Fitting a minibinder to an Ada metal-binding domain

This site posed a mixed chemical problem. Its positively charged arginines lay beside exposed leucines, isoleucines and cysteines, so a binder had to accommodate charge and cover nonpolar surface together. The target was an Ada metal-binding domain-containing protein from Bacillota, and the binder was a helical protein of 93 residues.

Target sequence: MTDRDRGLYAAFKAKDARFDGRFFVGIKSTGIYCRPVCRARQPKAENCTFFTTAAEAEQAGYRPCLLCRPDTAPACSAGRSLRLVYQ

Starting binder: SRTRRQLRDVAEALQKRNKAIAKGDDKAIDKYEKIFLKRVDKVIDRNGIDHYEFHNLLLAQVEKEAGPGYAKLSPDQLFRIAMNVHDAIMARQ

This is the structural model for those sequences.
């Protein structure tokens, strides 16, 4: 893992809201990408890859997490609402 | 079985989360999402399956069966989906 990836993983582990929308985490075993603030159980560092944008993650073949919905605007992290997904 | 009971508990929490979403009740959504994830953790810990794999496949199948943007599935339907997803993951191991 690069020093950059190590730093991004630390932000992901901390659920640091300052980084929400700044990077996305690809989960290699599932092909799912997440916001850094996703509530799902923390994957191990070797199972993670990192993208700058959701579009980059999708071009790499990852699909959006249905829990944290990284394909929505970053502002959703402050007042998360799944109503937009289900309405 | 214990796994079946755990999956029924998962389905119960998911149904309550889905109803809260339909009502736009943000506090209830937050409450039942936390309960759902805690119950998913119990299934994962007992059976050694990937948390992201289980919850994402479950939510994807629920969305497929209920239609976009609204979950109308009964607790028994959600339990059946949870059982099917769990069994499918276990068959791959």
């Amino acid at each position: 893992m690069t020093d950059r990836d190590r730093g991004l993983y630390a932000a992901f582990k901390a659920k640091d809201a300052r980084f929400d929308g700044r990077f996305f985490v690809g989960i290699k075993s599932t092909g799912i990408y997440c916001r850094p603030v996703c509530r799902a159980r923390q994957p191990k560092a070797e199972n993670c890859t990192f993208f700058t944008t959701a579009a980059e993650a999708e071009q790499a073949g990852y699909r959006p997490c249905l829990l944290c919905r990284p394909d929505t605007a970053p502002a959703c992290s402050a007042g998360r609402s799944l109503r937009l997904v289900y309405q | 079985s214990r796994t079946r009971r755990q999956l029924r508990d998962v389905a119960e929490a998911l149904q309550k989360r889905n109803k809260a979403i339909a009502k736009g009740d943000d506090k209830a959504i937050d409450k039942y999402e936390k309960i759902f994830l805690k119950r998913v953790d119990k299934v994962i810990d007992r059976n050694g399956i990937d948390h992201y794999e289980f919850h994402n496949l479950l939510l994807a199948q629920v969305e497929k069966e209920a239609g976009p943007g609204y979950a109308k599935l009964s607790p028994d339907q959600l339990f059946r989906i949870a059982m099917n997803v769990h069994d499918a993951i276990m068959a791959r191991q």

All structures and outcomes here are a model's predictions, plausible but not checked by experiment. At the start, the binder's second helix faced target R39, R41 and L67, its third reached target I27, I32 and L66, and its first met target L82 and Y86. Each step made one or more replacements in the current lead, the best binder up to that point.

1. K34D reversed a charge on the second helix, where the lysine had sat close to the positive R39 of the target. Predicted binding improved, and the variant became the current lead. The aspartate formed no lasting contact with the target, so the gain probably came from removing repulsion between like charges.

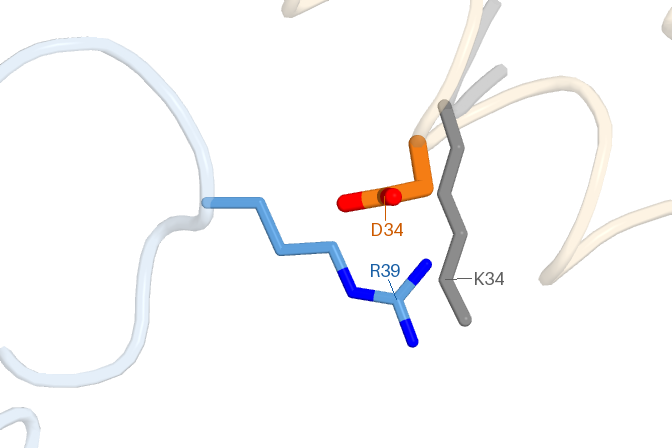
K34D beside target R39, with the old side chain in gray, the new one in orange and the target residue in blue. Dashes in these pictures mark polar contacts in a single prediction; the description keeps to bonds found in a majority of the models.

2. E63M replaced a third-helix glutamate that formed a salt bridge with target R69 and lay against target Y86. The variant ranked lower and was dropped. Methionine found no steady partner, and the binder shifted, bringing its R17 near the like-charged target R69. Losing the acid that paired with that arginine was the likely cost.

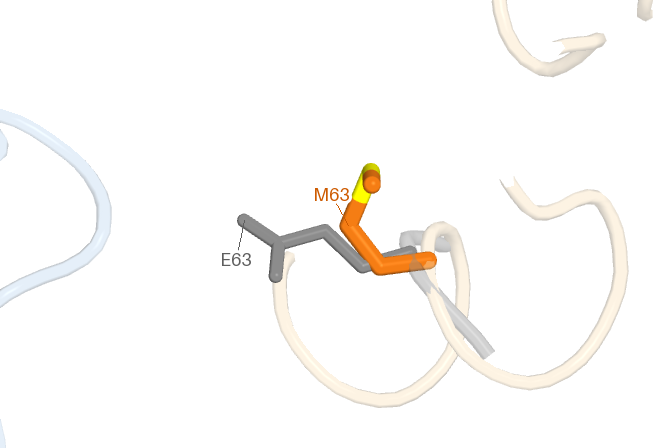
E63M, with the old binder laid onto the new pose and no target residue near enough to be drawn.

3. G24N, L59P and E63R came together. The loop glycine had grazed target R83, the leucine had covered target L66 and L67, and the glutamate had met target R69 and Y86. Computed binding fell steeply, and none was kept. The model could not place this binder reliably. Proline may have disrupted the third helix, and the new arginine may have repelled target R69, but their effects could not be separated.

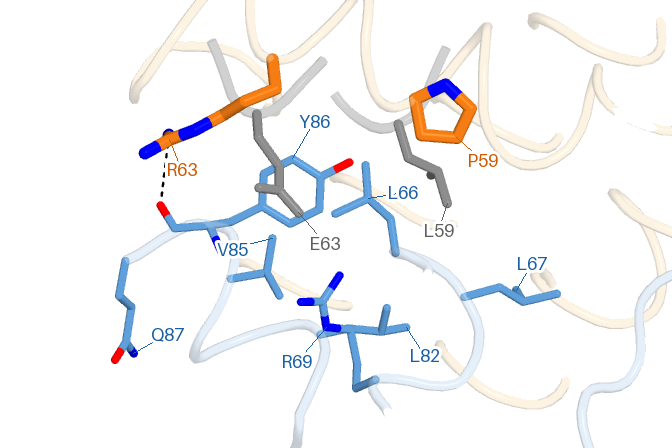
E63R and L59P, with target residues including L66, L67, R69 and Y86.

4. I35R, D41N and H51D redistributed charge over the second and third helices. In the current lead, binder D41 formed a salt bridge with target R41, while I35 and H51 had no steady target partner. The predicted effect was positive, and all three were carried forward. Binder D51 now made the bridge to target R41, N41 still rested against that arginine, and R35 stayed out of contact. Position 51 may have been the better place for the acid, though no replacement was tested alone.

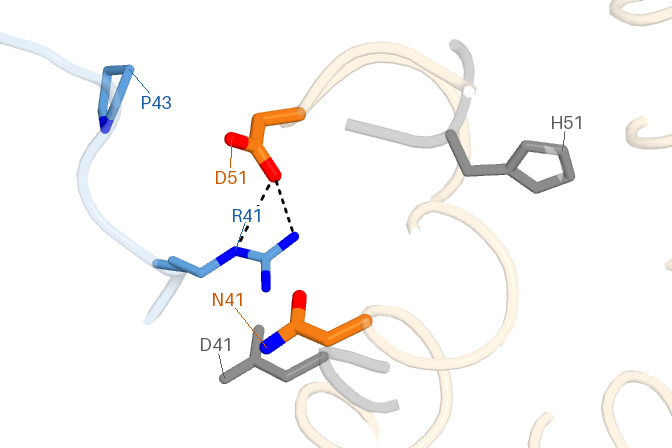
D41N and H51D beside target R41 and P43.

5. F36W enlarged an aromatic residue on the second helix that had no regular contact with the target. This design was predicted to bind more tightly and took over as the current lead. Tryptophan just reached target L67, while binder L37 lost contact with target A40. The larger ring perhaps extended the nonpolar cover around the target leucine, although so light a contact was thin evidence.

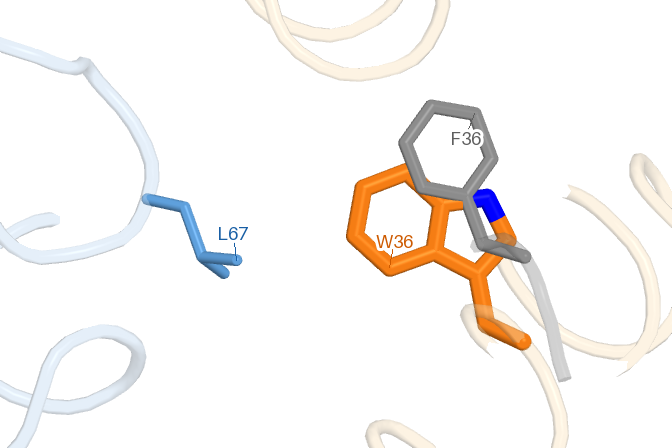
F36W beside target L67.

6. H55I put a branched nonpolar side chain in place of a third-helix histidine that rested on target A40 and L67. Predicted binding was essentially unchanged, so the current lead stayed. Isoleucine kept only the L67 contact, and binder W36 settled against the same leucine. Elsewhere, binder I21 left target R83 and binder D26 lost its salt bridge to target R80. Gains and losses may have cancelled.

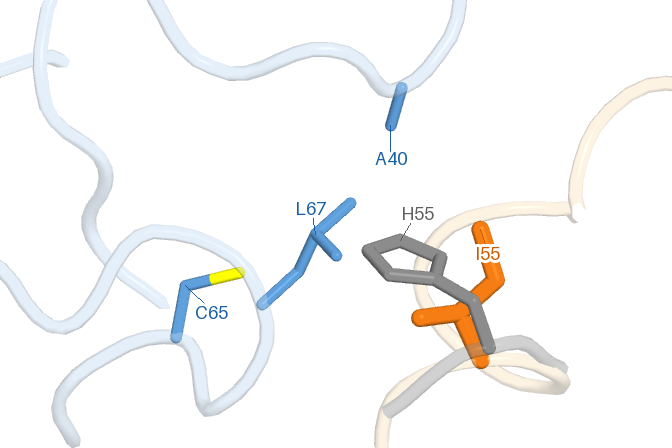
H55I with target A40, C65 and L67.

7. N18E, Y52P and Y70F altered three separate places. Binder N18 had brushed target L82, and Y70 had leaned on target Y86. Y52, on the third helix, had nestled among target I27, C34 and A40 through P43, with a hydrogen bond to the backbone of target R41. The variant ranked far lower and was discarded. Proline touched only target I27, the other new residues made no steady contact, and the pose moved. Loss of the well-embedded Y52 was a plausible cause, though not an isolated one.

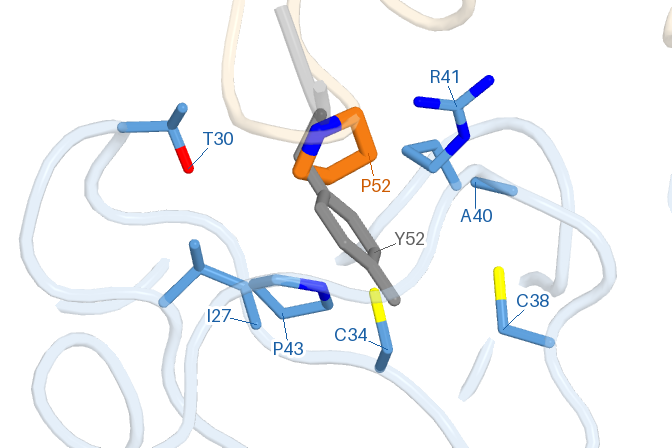
Y52P among target residues including I27, C34, A40, R41 and P43.

8. G67H added a side chain to a binder loop where glycine had lightly touched target Y86. Computed binding went down, and glycine was retained. Histidine gained no stable contact, and the losses elsewhere included that between binder Y70 and target Y86. The loop may have needed glycine's small size or its unusual backbone freedom.

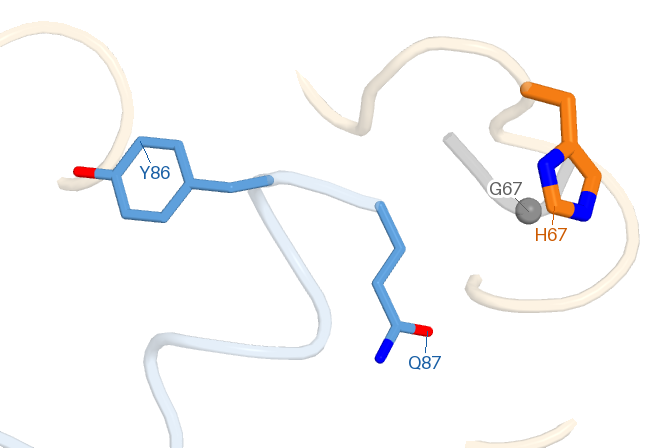
G67H near target Y86 and Q87.

9. I21V trimmed a first-helix isoleucine that lay against target G79 and R83. The predicted effect was neutral, and the replacement was not adopted. Valine made only glancing contact with target R83 and L84, which suggested that close packing at this position contributed little.

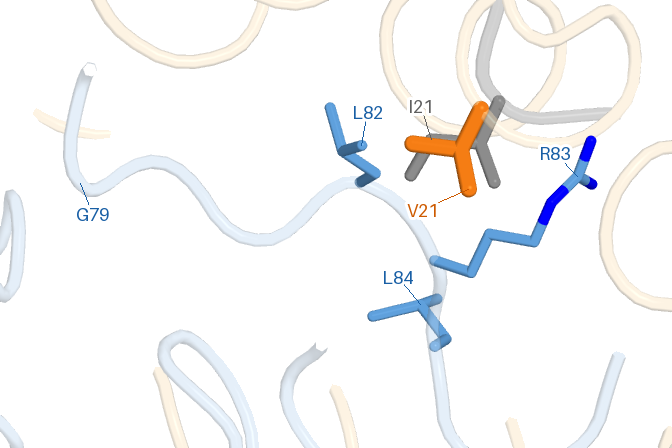
I21V with target G79, L82, R83 and L84.

10. R17Y, Y52F and H55M were combined. Binder R17 had skimmed target L67, G79 and L82, Y52 had filled its pocket between target I27 and P43, and H55 had met target A40 and L67. Predicted binding was greatly reduced, and the set was rejected. Y17 had no steady partner, while methionine preserved the histidine's contacts. Phenylalanine kept much of the ring packing but, lacking a hydroxyl, lost the hydrogen bond to the target R41 backbone. That bond may have mattered, although the other replacements could have shared the blame.

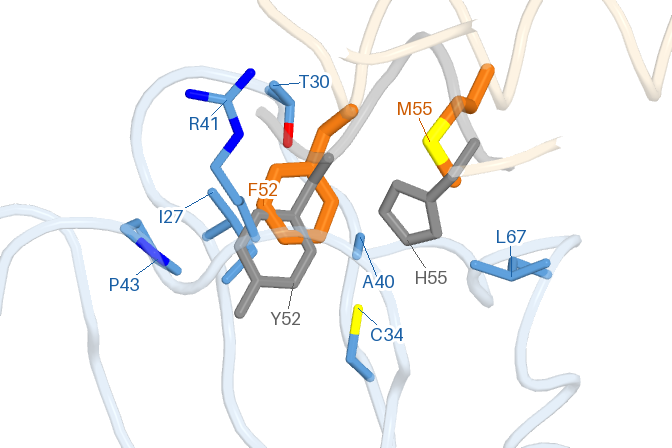
Y52F and H55M with target residues including I27, C34, A40, R41 and L67.

11. E33D shortened a second-helix glutamate that lay along target R39 and L67 and formed a salt bridge with the arginine. The design was predicted to bind much more weakly, so glutamate stayed. Aspartate preserved the salt bridge but lost the packing against both residues. Charge alone was apparently insufficient, and the extra methylene of glutamate probably supplied useful reach and surface.

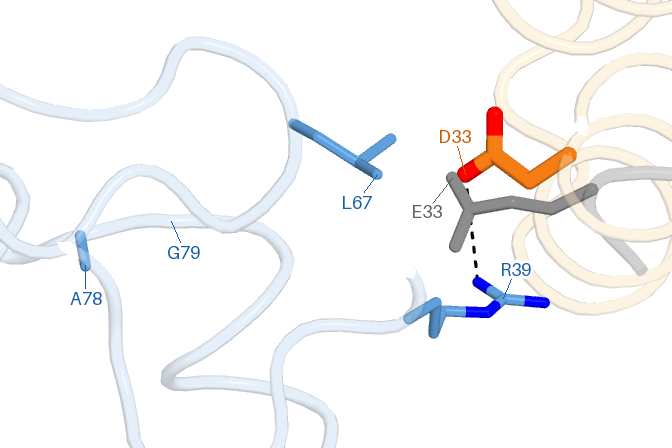
E33D with target R39, L67, A78 and G79.

12. G67F placed a large nonpolar ring at the loop glycine that just reached target Y86. The predicted effect was negative, and the current lead stood. Like histidine, phenylalanine found no lasting partner, and binder Y70 again parted from target Y86. Similar results from polar and nonpolar rings pointed to a problem of size or loop shape.

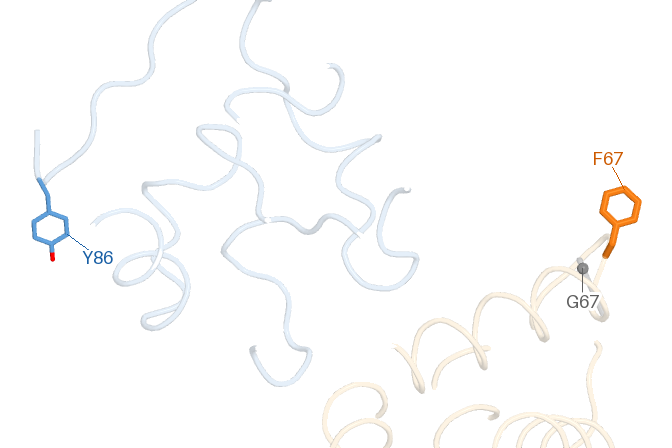
G67F near target Y86.

13. R17Q, N18Y and E33A changed two first-helix residues at the fringe of the site, both near target L82, and the glutamate that engaged target R39 and L67. The variant ranked lower and was set aside. Neither Q17 nor Y18 held a contact, and alanine only grazed target R39. Loss of the glutamate's charge and packing was a likely cause, but the contacts did not explain why this set cost less than E33D.

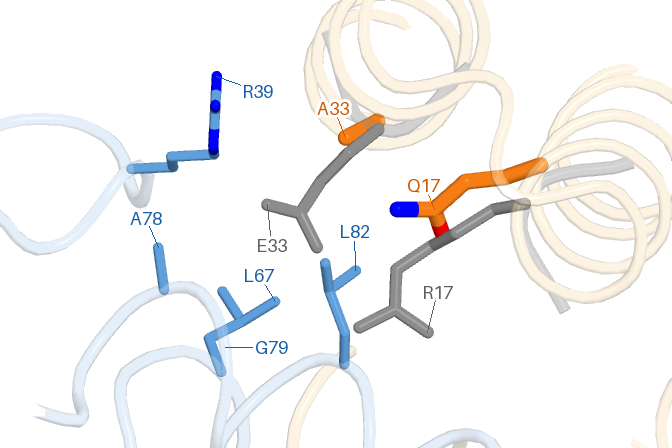
E33A and R17Q with target R39, L67, A78, G79 and L82.

14. L37K introduced a positive charge on the second helix, where leucine had sat against target R39 and L67. Computed binding dropped sharply, and leucine was kept. No dependable arrangement of the complex emerged. Lysine presumably suited neither neighbor, since it would bring like charge to the arginine and a charged group to the leucine's nonpolar surface.

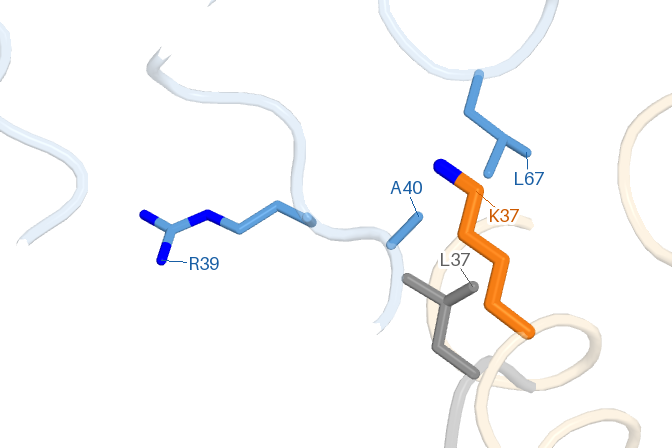
L37K with target R39, A40 and L67.

15. I21A, A22H and E63W were made at once. The isoleucine had contacted target G79 and R83, the alanine had brushed target Q87, and the glutamate had paired with target R69 beside Y86. The predicted effect was strongly negative, and nothing was carried forward. Binder A21 and H22 only skimmed target R83, while tryptophan lay on target V85 and Y86. As with E63M, the salt bridge was gone, and the new packing apparently could not offset the combined losses.

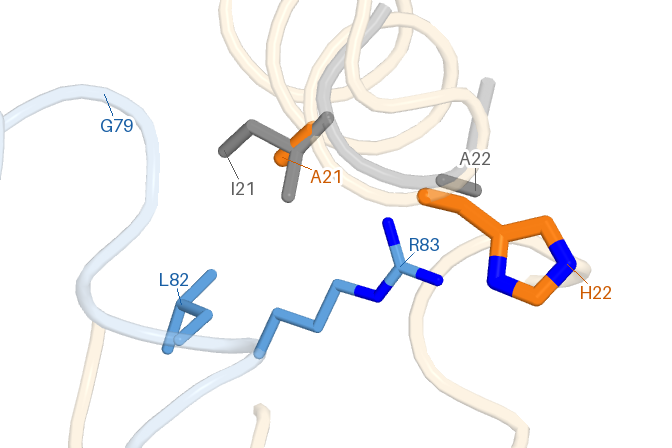
I21A and A22H with target G79, L82 and R83.

16. E33L and Y52L put leucines in place of the glutamate at target R39 and L67 and the tyrosine bonded to the target R41 backbone. This design ranked far below the current lead and was dropped. Binder L33 still touched target R39 but could not form a salt bridge. L52 reached target I27, I32 and C34 but gave up the stretch from A40 to P43, including the hydrogen bond. One or both positions probably needed a polar tip as well as nonpolar bulk.

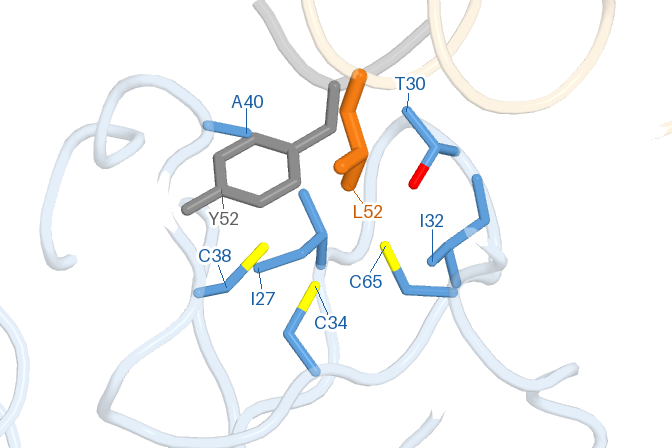
Y52L among target residues including I27, I32, C34 and A40.

17. L59N and G67A replaced the third-helix leucine covering target L66 and L67 and the loop glycine near target Y86. Predicted binding was much reduced, and neither was retained. Asparagine hydrogen-bonded to the backbone of target L66 and still met L67, while alanine had no steady contact. The binder shifted, and its E33 lost the salt bridge to target R39. A new hydrogen bond seemed a poor trade for nonpolar cover, though losing the glycine may also have hurt.

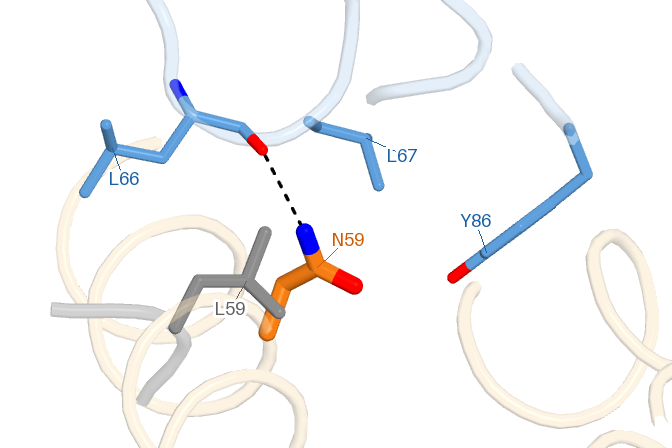
L59N with target L66, L67 and Y86.

18. I44T and H55I changed a second-helix isoleucine in light contact with target R41 and the histidine on target A40 and L67. Computed binding went up, and both entered the current lead. Threonine still only grazed target R41, while binder I55 and W36 lay against target L67. Because H55I alone had been neutral in the same background, the gain seemed to require I44T, by itself or in combination. The contacts did not show why.

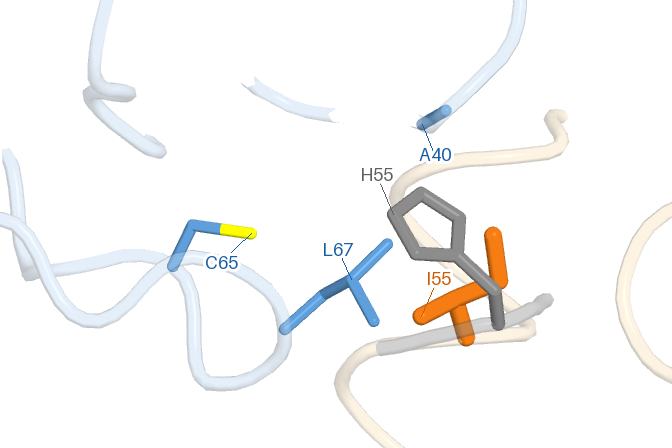
H55I beside target A40, C65 and L67.

19. N41D and Y52H restored an acid where asparagine rested on target R41, and put a smaller ring in place of the tyrosine among target I27, C34, A40 and P43. The variant was predicted to bind more weakly and was not kept. Aspartate made only faint contact with the arginine. Histidine retained target I27 and A40 but lost the remaining packing and the backbone hydrogen bond. An underfilled pocket was a reasonable explanation, though N41D could have contributed.

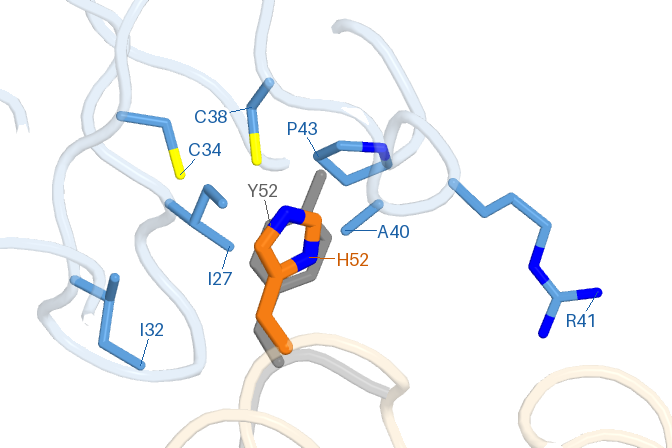
Y52H among target residues including I27, C34, A40, R41 and P43.

The best design overall came from step 18 and carried K34D, I35R, F36W, D41N, I44T, H51D and H55I. It ranked far higher than the starting binder, and its interface was modelled with confidence.

Final binder: SRTRRQLRDVAEALQKRNKAIAKGDDKAIDKYEDRWLKRVNKVTDRNGIDDYEFINLLLAQVEKEAGPGYAKLSPDQLFRIAMNVHDAIMARQ

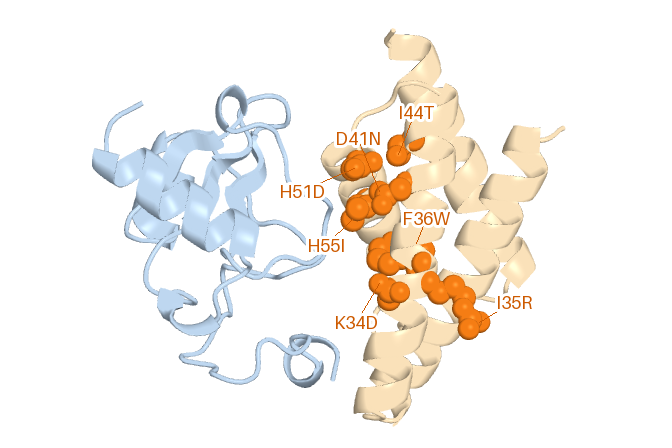
The whole final complex, with the target in pale blue, the binder in pale orange and the side chains that differ from the start as orange spheres.

The predictions favored a binder whose second and third helices surrounded target L66 and L67 with nonpolar side chains: leucines at 37 and 59, tryptophan at 36 and isoleucine at 55, where histidine did about as well. They also favored tyrosine at binder position 52, whose ring lay among target I27, C34, A40 and P43 while it bonded to the target R41 backbone. Every variant lacking it ranked lower, although each carried other replacements too. Binder N56, never varied, supplied a further hydrogen bond to the backbone of target L66.

Around this core, the predictions favored acids facing the target's arginines: binder D30 and E33 at R39, D45 and D51 at R41, and E63 at R69. Position 33 appeared to need the full length of glutamate, whereas position 21 tolerated valine. The choices to avoid, by these predictions, were lysine near target R39, bulky side chains at binder G67 and removal of the acid at 63. On the weaker evidence of combined replacements, they also included proline in the third helix and a polar residue at 59.